Biochemist: Which surface does this antibody Fv cover? Its target is a Streptomyces transcriptional regulator with an LmrA/YxaF-like C-terminal domain.

Target: MAAAEAFARWRSLVHDKLRSSGISESYAHDLAHTVISAIEGAELAAQVFRSKEPLEIAGKRLARLITLHQ

Starting Fv: VH: QVQLVQSGAEVKKPGASVKVSCKASGYTFTYNNINWVRQAPGQGLEWMGWISLNSGITNYAQKVQGRVTMTADTSTSTAYMDLRSLRSDDTAVYYCARLIFEDIPDGYTISAVWGQGTTVTVSS VL: DIVMTQTPLSLSVTPGQPASISCKSSQSVLILPGYTPLYWYLQKPGQPPQLLIYEASNRASGVPDRFSGSGSGTDFTLKISRVEAEDVGIYYCMQDFQSPRTFGQGTKVEIK

Folding the sequences together gives this model.
């Protein structure tokens, strides 16, 4: 419940950030979906290995991906 | 050397227009957006907007919406900011900038590139 | 618009002593874990601004390690572990969470 709400919020924020950078709706939709899928996988890895590192790495690398459109 | 070089100082009367140029050198012009930021005398920094050099899409701060046009000429690696209907409170130094810049796209070499600034004085 | 509030607005520091500057945003500027588009710039006297810290806590290229950024959500801090004469200027935080990009009002740092 809290995790699902967080992922939905993050997807919306990423989508809006990409749109505000001039990215097309279809590209913003696809990229935001991909970003959140990666975060979901990193969250699972963090739970399995009891470490925040997978999520922190994913966030930092995805930040670079998103900012390439700035 | 990565540089943004701006046009020279301007003195204008209220109601006139000013067009500031910003020429890029030492890197691929169309890679990142160009931002315009101004600073009134003794005041802080105020973001005015940006132009995407890839697509030509612009995003303007609401305060200047309707009075500003940002354009770019990729053949000369030059961005322009045209501010119309000038008022005395438009007196400022105008900067062009890549607020976040990555000359080597490795994701770890992050900096910024700012032009030297262009002083625009609006007085009657 | 997101309002960025800096404190203090002016800071006089003995050389070699630490300095700390606070930046508060009027709403969270977190996009996702690892991506908080909060930036710190320094404008030295007579110069255009230069980037010190990107995404809250990462030093920009060429920035000495005496500069560090921290914080999350709405509360951010820039620290200078030992202030040097070349650190004099006005420090600004900026958010790029949403348009318009907005700056704090600036913190002037002087040597005493």
């Amino acid at each position: 419940m809290a995790a699902a709400e967080a992922f939905a919020r993050w997807r919306s924020l990423v989508h809006d950030k990409l749109r505000s950078s001039g990215i097309s709706e279809s590209y913003a939709h696809d990229l935001a979906h991909t970003v959140i899928s990666a975060i979901e996988g990193a969250e699972l890895a963090a739970q399995v290995f009891r470490s925040k590192e997978p999520l922190e790495i994913a966030g930092k690398r995805l930040a670079r991906l998103i900012t390439l459109h700035q | 050397q990565v540089q943004l070089v701006q046009s020279g100082a301007e003195v204008k009367k209220p109601g006139a227009s000013v067009k500031v140029s910003c020429k890029a050198s030492g890197y691929t012009f169309t890679y990142n957006n160009i931002n315009w930021v101004r600073q009134a005398p003794g005041q802080g920094l105020e973001w005015m907007g940006w132009i995407s050099l890839n697509s030509g899409i612009t995003n303007y701060a609401q305060k200047v919406q309707g009075r500003v046009t940002m354009t770019a000429d990729t053949s000369t690696s030059t961005a322009y900011m045209d501010l119309r209907s000038l008022r005395s409170d438009d007196t400022a130094v105008y900067y062009c900038a890549r607020l976040i810049f990555e000359d080597i796209p490795d994701g770890y070499t992050i900096s910024a590139v700012w032009g030297q600034g262009t002083t625009v004085t609006v007085s009657s | 618009d997101i309002v960025m509030t800096q404190t203090p607005l002016s800071l006089s520091v003995t050389p070699g002593q630490p300095a700390s500057i606070s930046c508060k945003s009027s709403q969270s500027v977190l996009i996702l874990p690892g991506y908080t588009p909060l930036y710190w710039y320094l404008q030295k006297p007579g110069q255009p601004p230069q980037l010190l810290i990107y995404e809250a806590s990462n030093r920009a290229s060429g920035v000495p390690d005496r500069f560090s950024g921290s914080g999350s959500g709405t509360d951010f801090t820039l620290k200078i572990s030992r202030v040097e004469a070349e650190d004099v200027g006005i420090y600004y935080c900026m958010q790029d969470f949403q348009s318009p990009r907005t700056f704090g009002q600036g913190t002037k740092v002087e040597i005493k």

Structural biologist: A mostly helical face. The light chain covers a hydrophobic patch around target Trp10, along with target Lys17 and Arg64. The heavy chain meets target Ser20 to Gly22 and the terminal Gln70. Numbering runs sequentially along each chain. All structures and binding changes here come from a model's assessment of each variant, not from measurement.

Biochemist: What happens with heavy-chain Trp50→Val + light-chain Gly34→Ser?

Structural biologist: A large predicted loss, with no reliable binding pose. Trp50 in CDR-H2 rests against target Ser20 and Ser21, while Gly34 in CDR-L1 grazes target Gly59, Lys60 and Ala63. Valine may cover too little, or serine may crowd the helix.

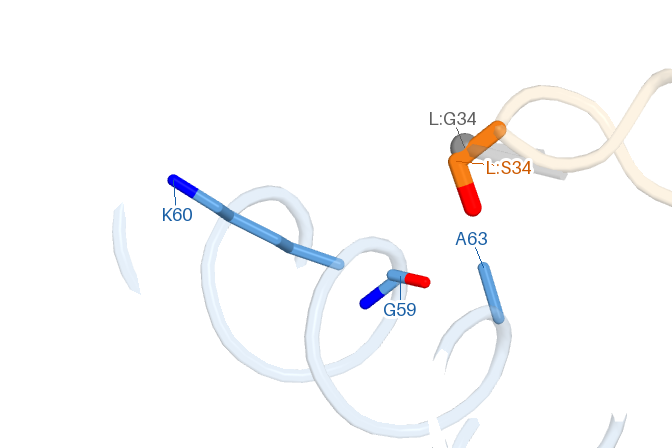
Light-chain Gly34→Ser, old residue gray and new orange, beside target Gly59, Lys60 and Ala63 in blue. Each close-up shows one of several predicted models, with close polar atoms joined by dashes; the description keeps to bonds found in a majority of the models.

Biochemist: And heavy-chain Gly107→Leu + light-chain Glu55→Met?

Structural biologist: That is predicted to be strongly deleterious, and the complex becomes uncertain. Methionine cannot keep the salt bridge from Glu55, in CDR-L2, to target Arg64. Leucine also adds bulk where CDR-H3 skims target Arg61 and Arg64.

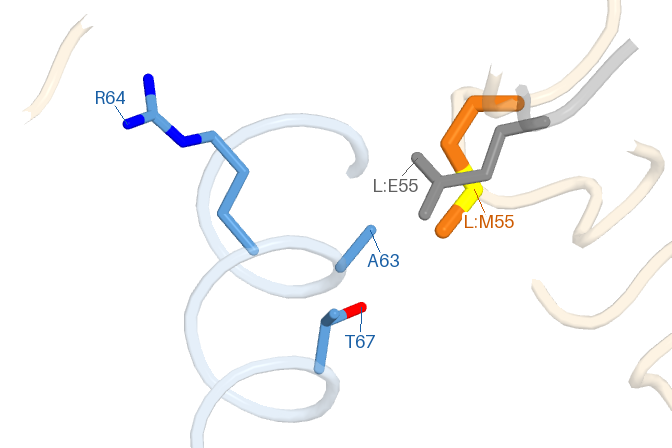
Light-chain Glu55→Met near target Ala63, Arg64 and Thr67.

Biochemist: What about light-chain Asp96→Gln + Arg101→Gln?

Structural biologist: The predicted loss is large, leaving no trustworthy placement. In CDR-L3, Asp96 holds target Lys17 by a salt bridge and a backbone hydrogen bond, and Arg101 hydrogen-bonds to target Gln70. Removing arginine's positive charge near that lysine apparently cannot compensate.

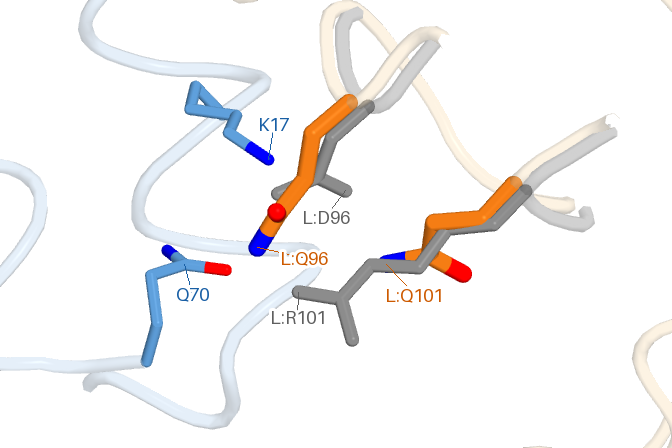
Light-chain Asp96→Gln + Arg101→Gln, overlaid on the earlier pose, with target Lys17 and Gln70.

Biochemist: How does light-chain Gly34→Leu + Asp96→Trp fare?

Structural biologist: Another large predicted loss, without a dependable pose. Tryptophan removes the charge paired with target Lys17, and leucine demands room that glycine does not. Either could be responsible.

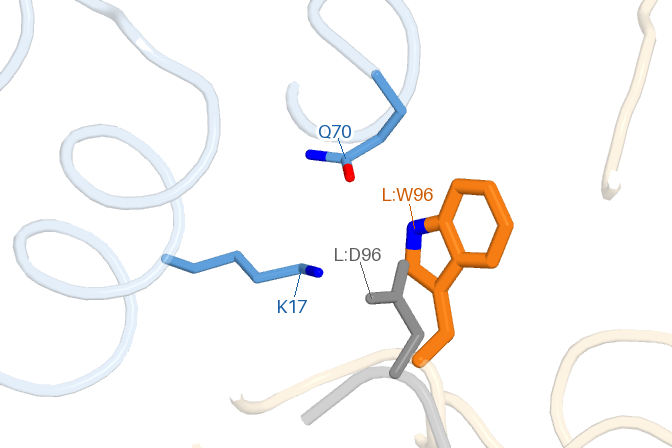
Light-chain Asp96→Trp, overlaid on the earlier pose, with target Lys17 and Gln70.

Biochemist: And light-chain Ile31→Leu + Leu32→Asp?

Structural biologist: This pair is predicted to be highly deleterious, and its contacts cannot be assigned. In the baseline, Ile31 lies against target Leu13 and Val14, and Leu32 against target Trp10, Val35 and Ile39. Burying a carboxylate among those nonpolar groups is probably costly.

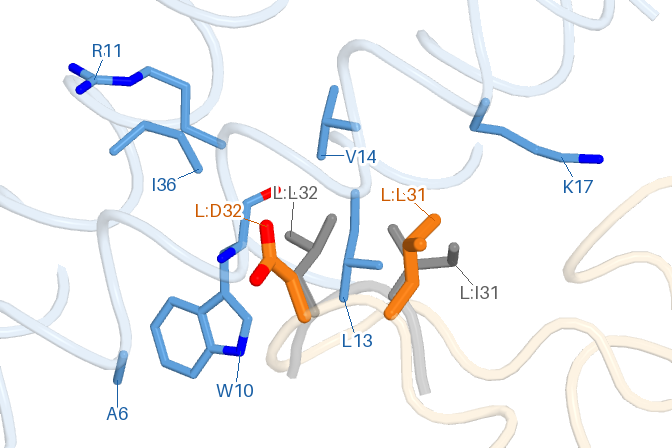
Light-chain Ile31→Leu + Leu32→Asp, overlaid on the earlier pose, near target Trp10, Leu13 and Val14.

Biochemist: What comes of heavy-chain Asn32→Ser + light-chain Phe97→Tyr?

Structural biologist: A predicted loss, so the starting Fv remains the baseline. Serine hydrogen-bonds to the backbone of target Gln70, which asparagine only brushes, and tyrosine keeps phenylalanine's contact with target Leu13. Heavy-chain Trp50 gains target Gly22, while light-chain Leu32 loses target Ile39. These contacts offer no clear explanation.

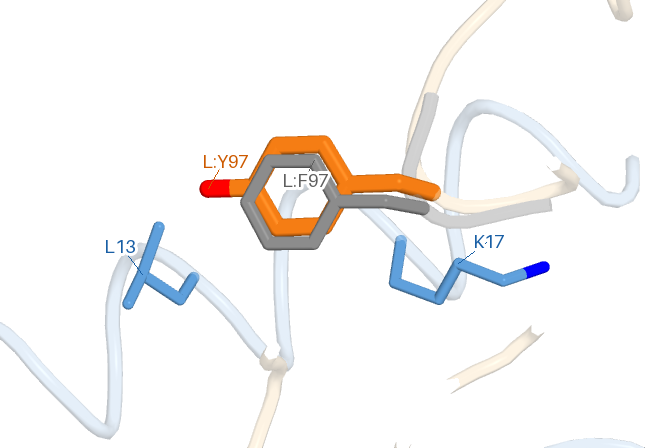
Light-chain Phe97→Tyr beside target Leu13 and Lys17.

Biochemist: What about heavy-chain Trp50→Phe + Ile57→Leu?

Structural biologist: A predicted gain, and both mutations enter the baseline. Phenylalanine keeps target Ser20 and Ser21 and adds Gly22, which leucine touches as isoleucine does. Heavy-chain Asn33 gains a hydrogen bond to target Ser21, and light-chain Arg101 switches from target Gln70 to Ser20 and Ser21, though light-chain Leu32 loses target Ile39. A smaller ring may let these polar neighbours settle closer.

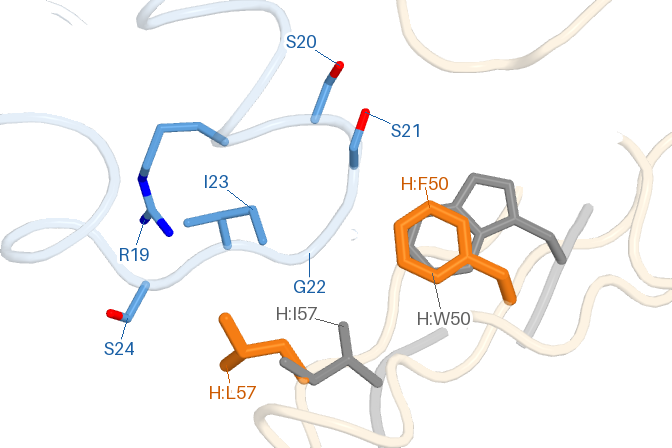
Heavy-chain Trp50→Phe + Ile57→Leu along target Arg19 to Ser24.

Biochemist: And heavy-chain Glu102→Ser + light-chain Pro33→Val?

Structural biologist: They bring a large predicted loss and an unresolved binding mode. Glu102 only skims target Arg64, but Pro33 nestles against target Trp10 and Leu55. Its ring may both fill space and shape CDR-L1.

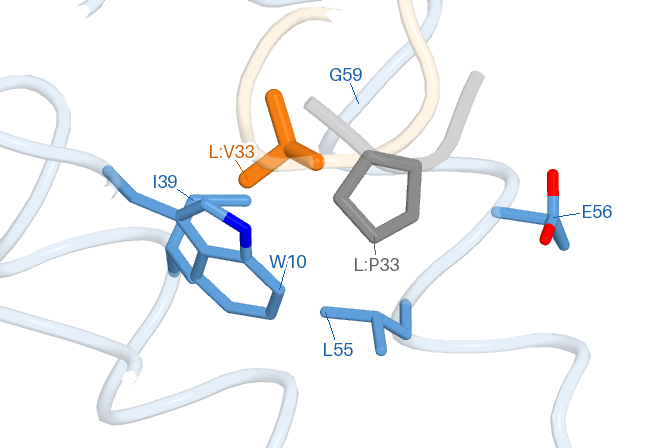
Light-chain Pro33→Val, overlaid on the earlier pose, near target Trp10, Ile39 and Leu55.

Biochemist: How does the round with light-chain Glu55→Leu + Ser99→Arg go?

Structural biologist: It is predicted to be strongly deleterious, with no convincing complex. Leucine, like methionine, cannot form the salt bridge to target Arg64. Arginine also puts bulk and charge where serine lightly touches target Ser20.

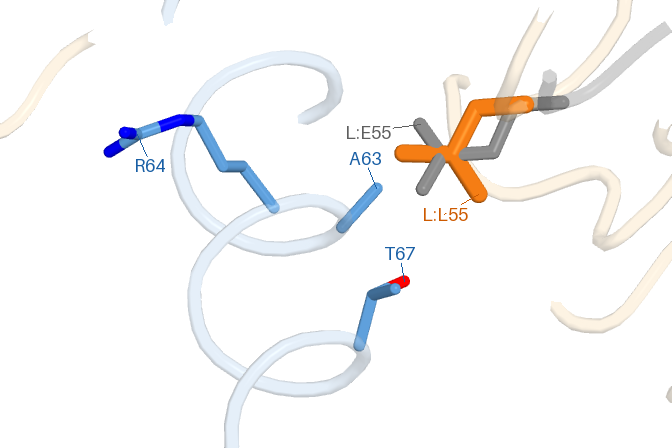
Light-chain Glu55→Leu near target Ala63, Arg64 and Thr67.

Biochemist: What about heavy-chain Gly107→Ala + light-chain Tyr54→Thr?

Structural biologist: A predicted loss. Gly107 and the framework Tyr54 both graze target Arg64, and neither replacement keeps a steady contact. The pose shifts, separating light-chain Glu55 from target Arg64, light-chain Ile31 from target Leu13, and heavy-chain Asp106 from target Arg61. Marginal residues may help position their neighbours.

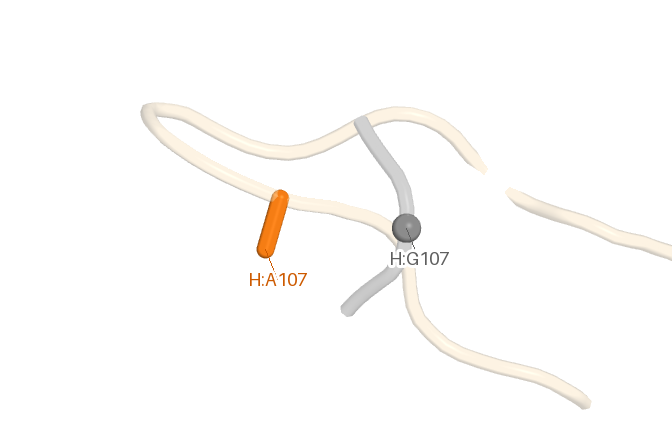
Heavy-chain Gly107→Ala, with the old binder overlaid on the new pose and no target residue near enough to draw.

Biochemist: And heavy-chain Asn33→Tyr + light-chain Pro33→Ile?

Structural biologist: The predicted loss is large, and the Fv cannot be placed reliably. Asn33 bonds to the backbone of target Ser21 and touches target Gln70, a space tyrosine may overfill. The proline against target Trp10 and Leu55 is also gone again.

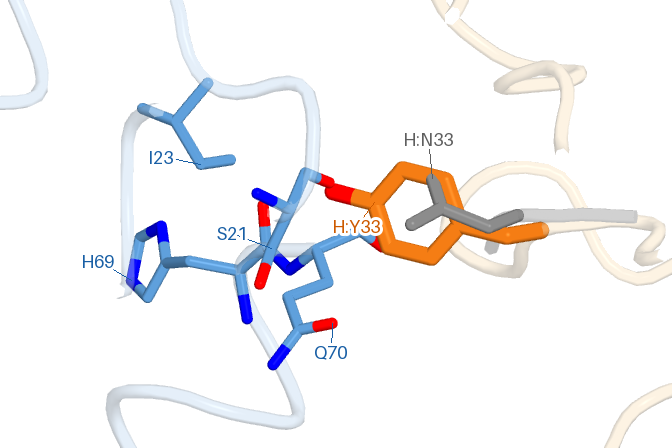
Heavy-chain Asn33→Tyr, overlaid on the earlier pose, among target Ser21, Ile23, His69 and Gln70.

Biochemist: What happens with heavy-chain Glu102→Asp + light-chain Asp96→Glu?

Structural biologist: A large predicted loss, with no credible pose, although both charges are preserved. Glutamate may be too long for aspartate's pairing with target Lys17, but shortening the heavy-chain residue near target Arg64 could also matter.

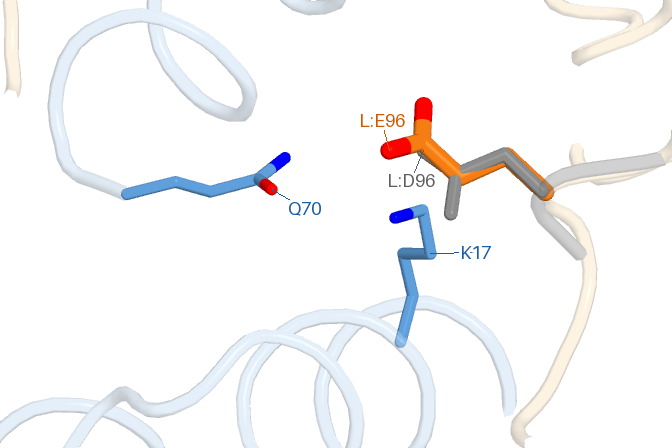
Light-chain Asp96→Glu, overlaid on the earlier pose, with target Lys17 and Gln70.

Biochemist: And heavy-chain Phe50→Trp + light-chain Pro37→Val?

Structural biologist: That is predicted to be deleterious. Tryptophan still covers target Ser20 to Gly22 and adds a hydrogen bond, valine newly brushes target Lys17, and heavy-chain Pro105 reaches target Leu68. The contacts do not explain the loss, though it fits a preference for phenylalanine or a structural role for Pro37.

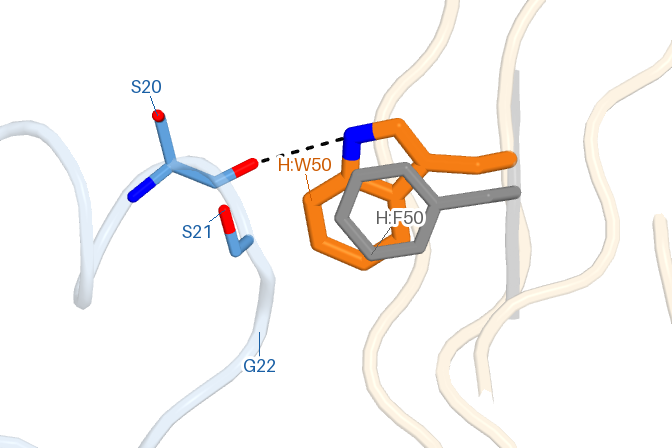
Heavy-chain Phe50→Trp against target Ser20, Ser21 and Gly22.

Biochemist: How does light-chain Tyr35→Trp + Phe97→Ser fare?

Structural biologist: It gives a predicted loss. Tyr35 lies on target Ala63, Ile66 and Thr67; tryptophan spreads toward target Val14, Lys17, Gly59 and Leu62 but leaves Thr67. Serine gives up target Leu13, and the light-chain Glu55 salt bridge and heavy-chain Asp106 hydrogen bond disappear. Broader packing seemingly cannot repay those losses.

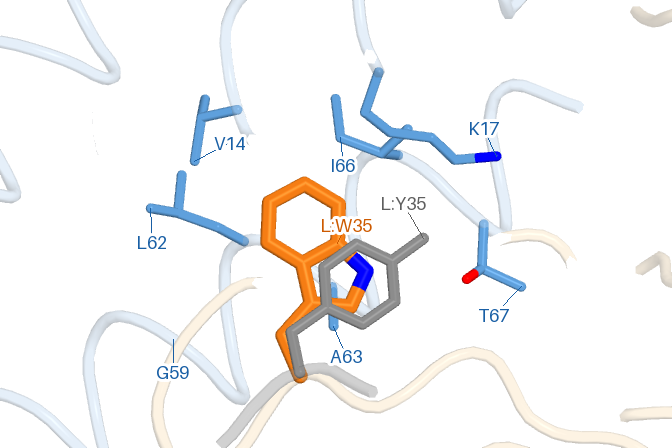
Light-chain Tyr35→Trp among target Val14, Lys17, Leu62, Ala63 and Ile66.

Biochemist: What about heavy-chain Asn32→Tyr + light-chain Leu30→Phe?

Structural biologist: A large predicted gain, and both join the baseline. Where asparagine only grazes target Gln70, tyrosine lies across target Leu68, His69 and Gln70. Heavy-chain Tyr31 and Asn33 add backbone hydrogen bonds to that histidine, and heavy-chain Asn54 leans on it. Phenylalanine, like leucine, hardly reaches target Leu13, so the contacts point to tyrosine, but no variant separates the two.

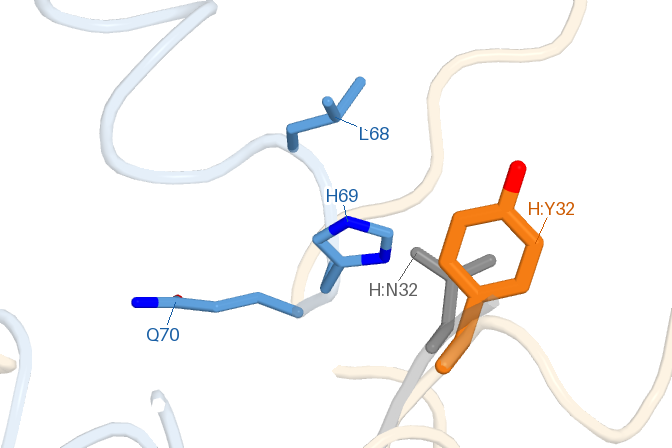
Heavy-chain Asn32→Tyr beside target Leu68, His69 and Gln70.

Biochemist: And heavy-chain Tyr108→Asp + light-chain Leu32→Ile?

Structural biologist: This is predicted to be beneficial, and both are kept. In CDR-H3, aspartate replaces tyrosine's glancing contact with target Arg61 by salt bridges to target Lys60 and Arg61. Isoleucine retains target Trp10, Val35 and Ile39 and adds Leu62. Charge pairing and fuller packing may both contribute.

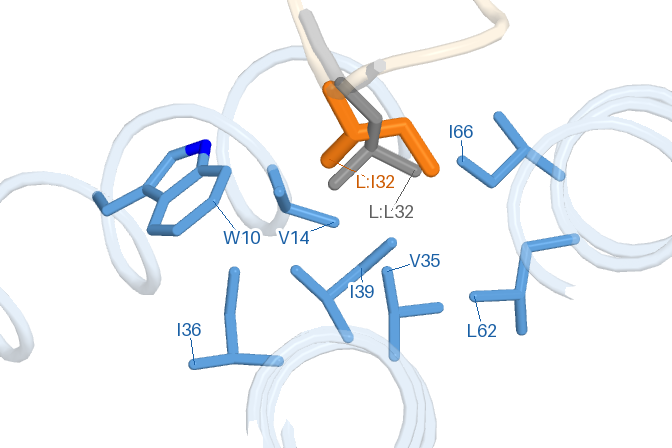
Light-chain Leu32→Ile among target Trp10, Val35, Ile39 and Leu62.

Biochemist: Which design is best overall?

Structural biologist: That one, a large predicted gain over the start, with a confidently modelled interface. It carries heavy-chain Asn32→Tyr + Trp50→Phe + Ile57→Leu + Tyr108→Asp and light-chain Leu30→Phe + Leu32→Ile.

Final Fv: VH: QVQLVQSGAEVKKPGASVKVSCKASGYTFTYYNINWVRQAPGQGLEWMGFISLNSGLTNYAQKVQGRVTMTADTSTSTAYMDLRSLRSDDTAVYYCARLIFEDIPDGDTISAVWGQGTTVTVSS VL: DIVMTQTPLSLSVTPGQPASISCKSSQSVFIIPGYTPLYWYLQKPGQPPQLLIYEASNRASGVPDRFSGSGSGTDFTLKISRVEAEDVGIYYCMQDFQSPRTFGQGTKVEIK

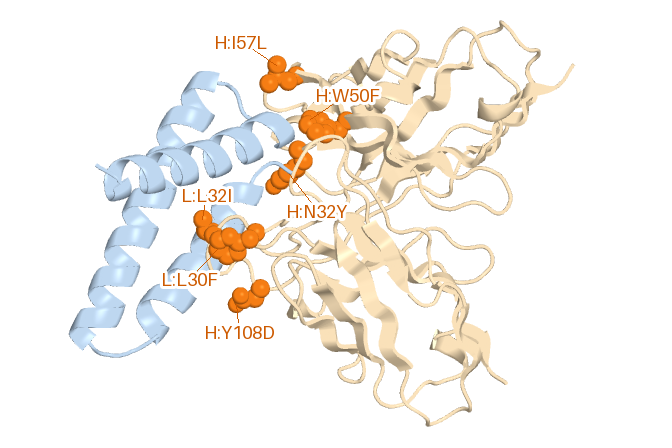
The final complex, target pale blue and binder pale orange, with mutated side chains as orange spheres.

Biochemist: So what does this target want from a binder?

Structural biologist: The predictions favor a hydrophobic centre bordered by acids. Light-chain Ile31, Ile32, Pro33 and Phe97 cover the patch around target Trp10 and Leu13, with light-chain Tyr35 on the neighbouring helix. Light-chain Asp96 pairs with target Lys17, light-chain Glu55 with target Arg64, and heavy-chain Asp108 with target Lys60 and Arg61. They also favor aromatic rings at heavy-chain 50, over target Ser20 to Gly22, and heavy-chain 32, along the target's tail, with heavy-chain Asn33 and light-chain Arg101 supplying hydrogen bonds.

Because mutations come in pairs, individual preferences remain inferences. Still, the predictions argue against neutralizing those light-chain acids, lengthening light-chain Asp96, putting charge into the hydrophobic patch, replacing light-chain Pro33, or enlarging light-chain Gly34 or heavy-chain Gly107.